A nanobody against a DUF2288 family protein

The target is a DUF2288 family protein from Oligoflexus, or possibly one domain of it. The binder is a nanobody of 121 residues, numbered sequentially along the chain rather than by an antibody scheme.

Target sequence: MSQNPELELRPKLAAEVDIAPWSALVRHFAFGRVYVVRPPWDILDAALALHRDDKAAVQEAMTQKRLEQPHDEEVQAWVTTNANFDVLVISPFVLIQVQNDRQT

Starting binder: QVQLVESGGGLVQAGGSLRLSCAASGRISSTSIFGWFRQAPGKEREFVAVVFWSNGVTDYAHSVKGRFTISRDNAKNTVYLQMNSLKPEDTAVYYCAVAERSGGTFQFAYWGQGTQVTVSS

The site is mostly helical. One target stretch presents V26, R27, F29, A30 and F31, and another runs from the loop residue Q69 into a helix bearing D72, V75, Q76 and V79. All structures and outcomes here are computed predictions, untested by experiment. Each variant is built on, and compared with, the best design so far, called the template. Every swap is in the binder.

1. The first swap is F52→R in CDR2, where the phenylalanine rests against target V75 and Q76. Engineered into the template, it is predicted to loosen binding. No reliable pose emerges, perhaps because a charged side chain is poorly suited to the partly nonpolar surface around V75.

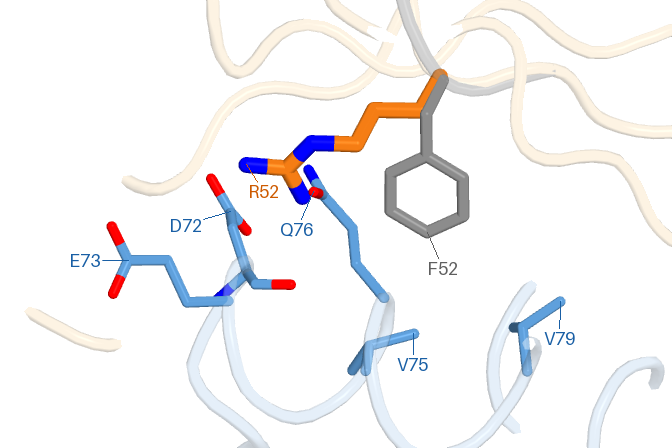
F52→R laid onto the template's pose near target V75, Q76 and V79, with the old side chain gray, the new one orange and target residues blue. In every panel, a dashed line is a polar contact in that particular model; the text goes by what most predictions agree on, which may be fewer bonds.

2. F52→M replaces the same ring beside target V75 and Q76. If this swap were made, binding would probably be greatly improved. The pose shifts, and M52 lies against target V26 and V79. Binder S30 gains a hydrogen bond to target Q76, T31 meets Q76, and I33 meets V26, while binder F47 leaves V26 and A30 and binder D59 leaves V26. A flexible, nonpolar chain apparently lets the binder settle more favorably. This variant becomes the template.

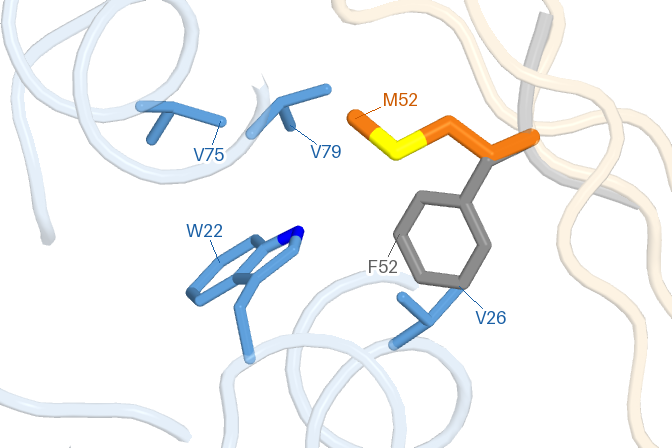
F52→M, with the old binder laid onto the new pose, near target W22, V26, V75 and V79.

3. S30→Y in CDR1 is paired with D59→E in CDR2. The serine hydrogen-bonds to target Q76, and the aspartate touches target R27. When introduced together, the swaps are predicted to impair binding severely. Y30 leans on target Q76 and V79 without the hydrogen bond, and binder T31 loses Q76, although E59 forms a salt bridge with target R27. The lost bond may matter, but the two effects cannot be separated.

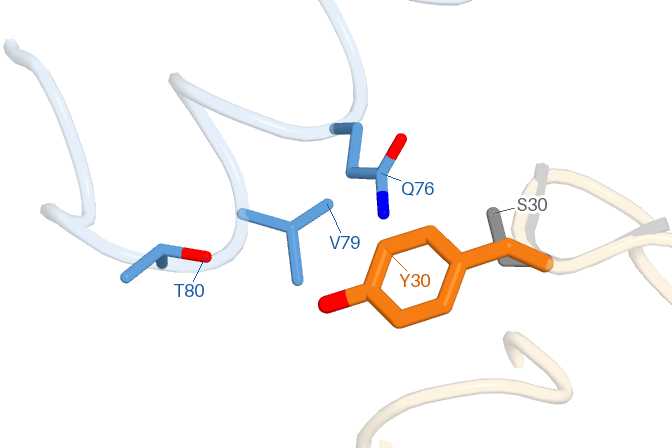
S30→Y beside target Q76, V79 and T80.

4. F106→M alters a CDR3 residue that contacts target F29 and A30 and makes a backbone hydrogen bond to Q69. Should it be adopted, the target is expected to be held more tightly. M106 gives up A30, keeps F29 and Q69, and adds a backbone-to-backbone hydrogen bond with target G32. The slimmer side chain may let the loop sit closer. M106 joins the template.

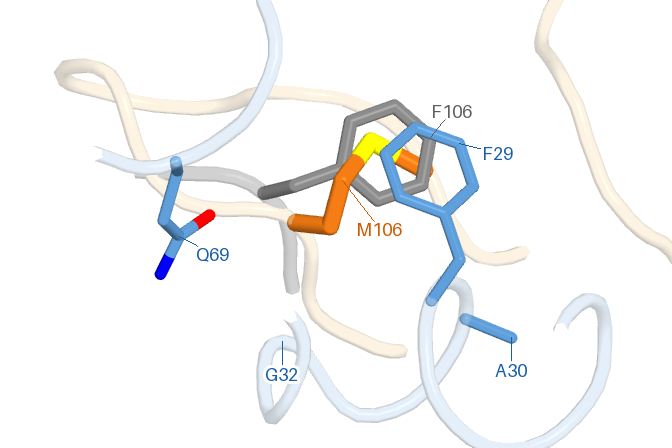
F106→M among target F29, A30, G32 and Q69.

5. This variant combines T31→Y in CDR1 with F108→Y in CDR3. The threonine touches target D72 and V75, and the phenylalanine covers target A30 and F31. Against the template, the variant loses heavily on predicted affinity. It has no dependable pose, so crowding at binder position 31 and an ill-placed hydroxyl at 108 both remain possible causes.

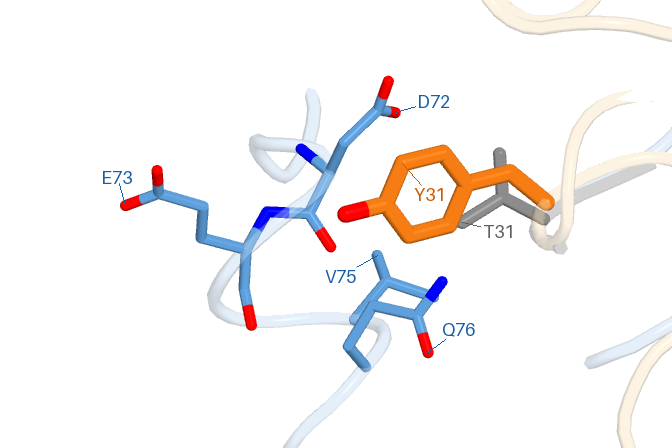
T31→Y laid onto the template's pose near target D72, V75 and Q76.

6. S54→D changes a CDR2 serine that only grazes target V79, while F108→T replaces the ring over target A30 and F31. The computed affinity of this variant comes out far behind the template's. Neither new residue keeps a steady contact, and the pose shifts. Binder A97, A99 and A109 move against target F31, while binder S30 loses its bond to Q76 and T31 leaves D72 and V75. Losing the ring is a plausible cause, though the new charge may contribute.

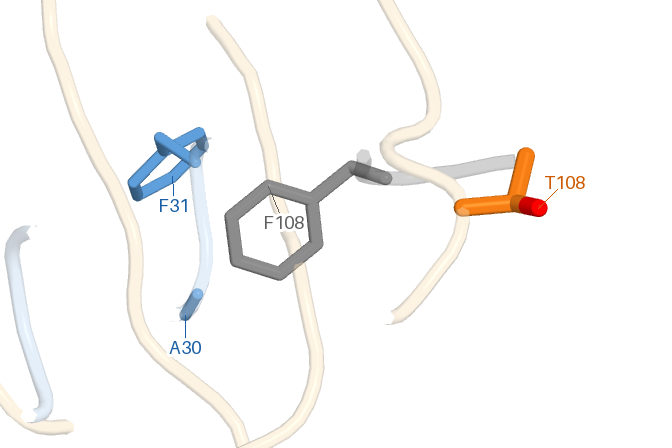
F108→T beside target A30 and F31.

7. F108→H puts a different ring at the contact with target A30 and F31. Engineered into the template, it is predicted to loosen binding greatly. The complex cannot be modelled with confidence. Histidine is smaller and more polar than phenylalanine, and probably makes a poor cover for this nonpolar patch.

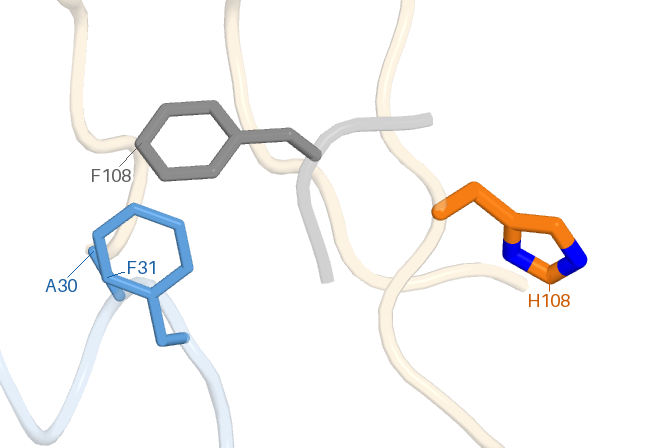
F108→H laid onto the template's pose at target A30 and F31.

8. V57→I in CDR2 accompanies M106→F. The valine touches target S23, and the methionine contacts target F29, with backbone bonds to G32 and Q69. If both swaps were made, binding would probably be compromised. I57 still touches S23, while F106 regains A30 and loses the G32 bond. This mirrors variant 4 and casts suspicion on the phenylalanine, without yet clearing the isoleucine.

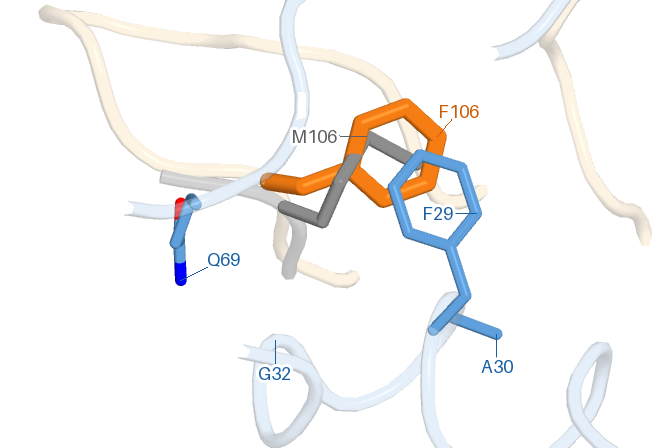
M106→F among target F29, A30, G32 and Q69.

9. M52→F is combined with R101→L in CDR3. The methionine lies against target V26 and V79, and the arginine forms a salt bridge with target D72 and a hydrogen bond to the P70 backbone. When introduced into the template, the pair is predicted to impair binding sharply. No trustworthy pose is found. Both swaps are suspect, since one undoes variant 2 and the other removes the charge that pairs with D72.

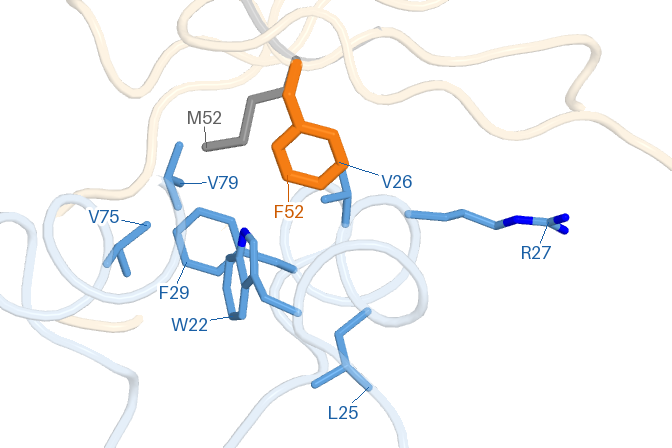
M52→F laid onto the template's pose near target W22, V26, V75 and V79.

10. M52→L exchanges the methionine between target V26 and V79 for a nonpolar residue of similar size. Should it be adopted, the target is expected to be held much more weakly. L52 keeps V79 but misses V26, and binder T31 loses target V75. Being nonpolar seems insufficient here: methionine's long, unbranched chain may be what reaches both valines.

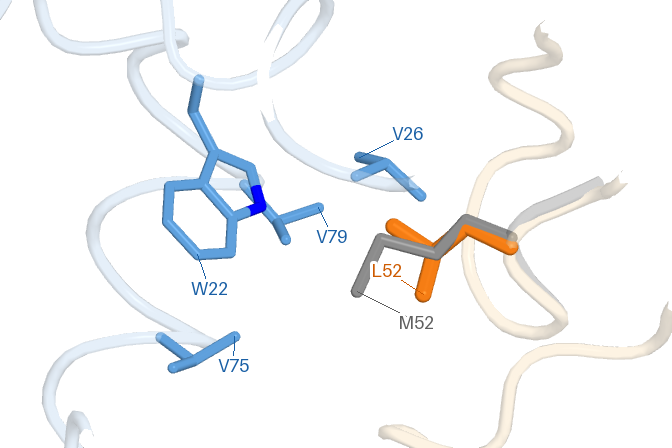
M52→L near target W22, V26, V75 and V79.

11. S30→I replaces the serine that hydrogen-bonds to target Q76. Against the template, this variant loses on predicted affinity. I30 still touches Q76, but its side chain cannot form a hydrogen bond. Together with variant 3, this suggests that added bulk is no substitute for a small, well-placed hydroxyl.

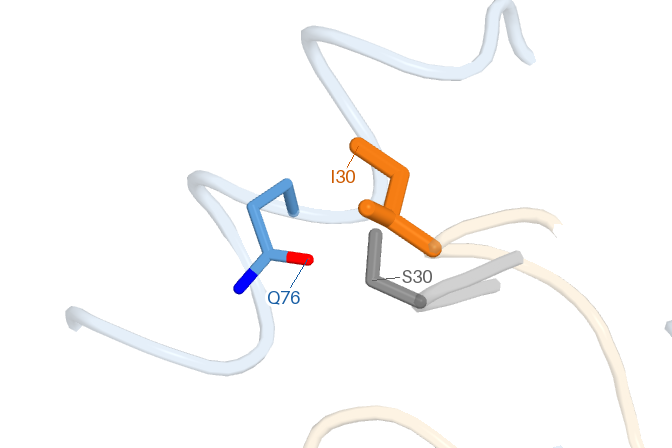
S30→I beside target Q76.

12. F108→Y, now alone, adds a hydroxyl to the ring over target A30 and F31. Its modelled affinity comes out far behind the template's. Y108 keeps both contacts, but binder T31 loses target V75, F47 loses F31, and D59 loses R27. Accommodating the hydroxyl may disturb the wider fit. This swap could account for variant 5, leaving the effect of T31→Y unknown.

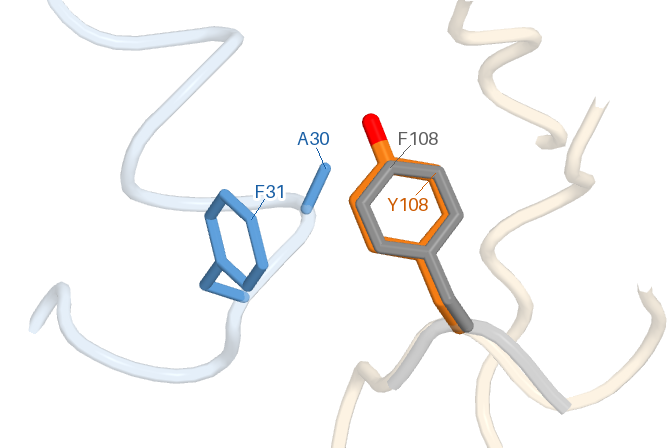
F108→Y against target A30 and F31.

13. F108→W enlarges the ring that meets target A30 and F31. Engineered into the template, it is predicted to preserve binding at about the same level. W108 holds both contacts, although binder M106 loses its bond to target G32. The patch appears to accept a large aromatic group that is mostly nonpolar. The template keeps F108.

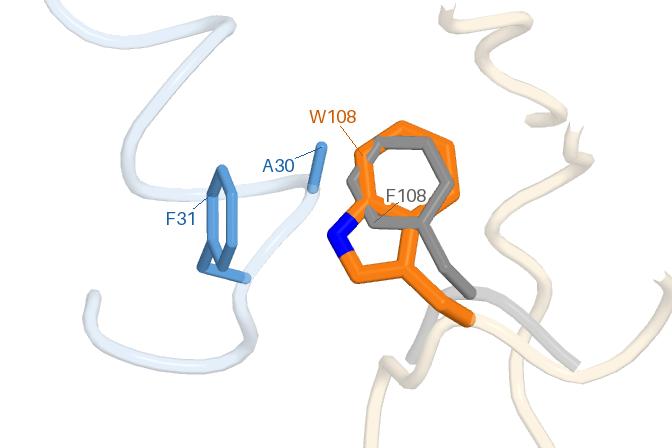
F108→W against target A30 and F31.

14. T31→K is paired with V50→D in CDR2. The threonine touches target D72 and V75, and the valine touches target R27. If these swaps were made, binding would probably be badly compromised. Each new charge could in principle pair with an opposite one on the target, yet no convincing pose results. The cost of burying charges may outweigh that attraction, though neither swap can be blamed individually.

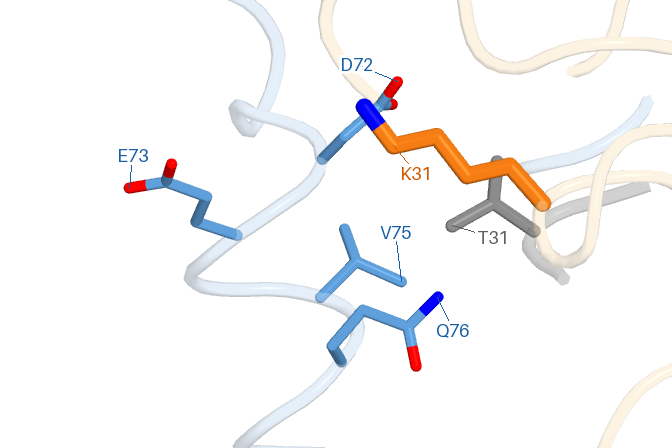
T31→K laid onto the template's pose near target D72, E73, V75 and Q76.

15. I33→F enlarges a CDR1 residue nestled against target V26, F29 and A30. When introduced into the template, it is predicted to impair binding greatly. F33 keeps all three partners, but its neighbors rearrange. Binder S54 gains a hydrogen bond to target Q76, V57 moves from S23 to V26, and M106 gains A30, while M52 loses V26 and T31 loses V75. The ring probably takes up room that the surrounding side chains need.

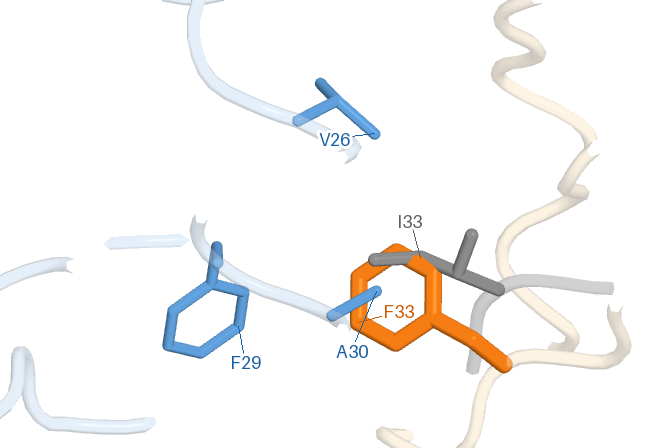
I33→F among target V26, F29 and A30.

16. V57→I, on its own, lengthens the side chain beside target S23. Should it be adopted, the target is expected to be held about equally tightly. I57 reaches target V26 as well as S23, and binder T31 gains a hydrogen bond to target D72, but these additions bring no evident benefit. The loss in variant 8 therefore most likely comes from M106→F. The template keeps V57.

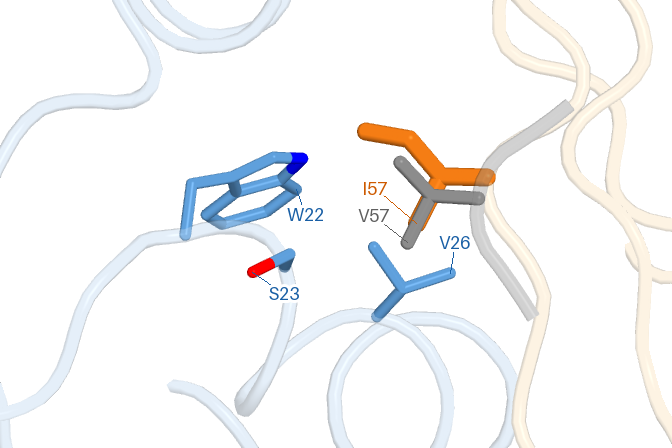
V57→I near target W22, S23 and V26.

17. R101→E reverses the charge of the residue that bonds to target D72 and the P70 backbone. Against the template, this variant loses heavily on predicted affinity. E101 has no lasting target contact, and binder T31 loses D72, although M106 gains target A30. Glutamate cannot donate a hydrogen bond to the backbone carbonyl and is probably repelled by D72.

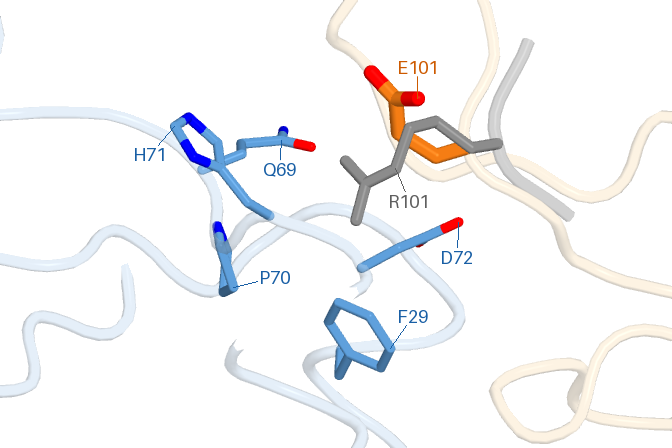
R101→E near target Q69, P70, H71 and D72.

18. T31→I is combined with T105→Q in CDR3. Binder T31 touches target D72 and V75, while T105 only brushes target Q69. The predicted affinity of this variant comes out ahead of the template's. I31 keeps both contacts and adds target F29, and Q105 hydrogen-bonds to Q69, although binder M106 loses its G32 bond. Extra nonpolar contact and a longer polar reach may both help, but neither swap is tested alone. Both are carried forward.

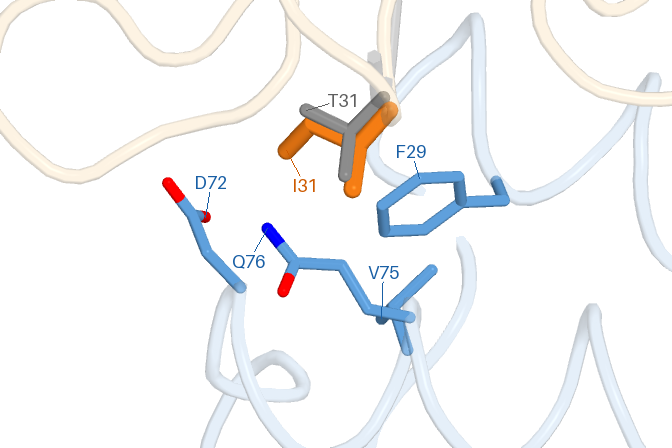
T31→I among target F29, D72, V75 and Q76.

Variant 18 is the best design overall. It carries T31→I, F52→M, T105→Q and F106→M, has a confidently modelled interface, and is predicted to bind far better than the starting nanobody.

Final binder: QVQLVESGGGLVQAGGSLRLSCAASGRISSISIFGWFRQAPGKEREFVAVVMWSNGVTDYAHSVKGRFTISRDNAKNTVYLQMNSLKPEDTAVYYCAVAERSGGQMQFAYWGQGTQVTVSS

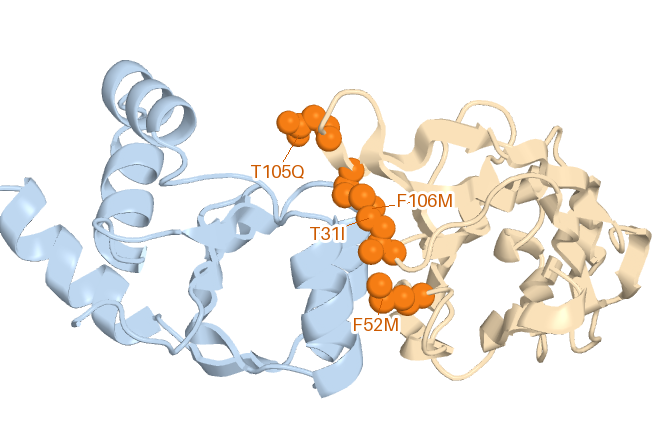
The final complex, with the target pale blue, the binder pale orange and the side chains that differ from the start shown as orange spheres.

For this target, the predictions favor closely fitted nonpolar side chains flanked by a few polar contacts. Binder position 52 prefers methionine to span target V26 and V79, and position 33 prefers isoleucine to phenylalanine against V26, F29 and A30. Position 108 needs phenylalanine or tryptophan over target A30 and F31, with framework F37 and F47 also meeting F31. Methionine is favored at 106, beside target F29, although its G32 bond appears dispensable. Position 57 accepts valine or isoleucine.

Among the polar contacts, the predictions favor binder R101 for target D72 and the P70 backbone, and binder S30 for target Q76. Binder D59 forms a salt bridge with target R27 in the final model, while I31 and Q105 are supported only as a pair. The changes to avoid are arginine, leucine or phenylalanine at 52, histidine or tyrosine at 108, a negative charge at 101, and bulkier side chains at 30 or 33. New charges at 31 and 50, and threonine at 108, also warrant caution, though they are seen only in double swaps.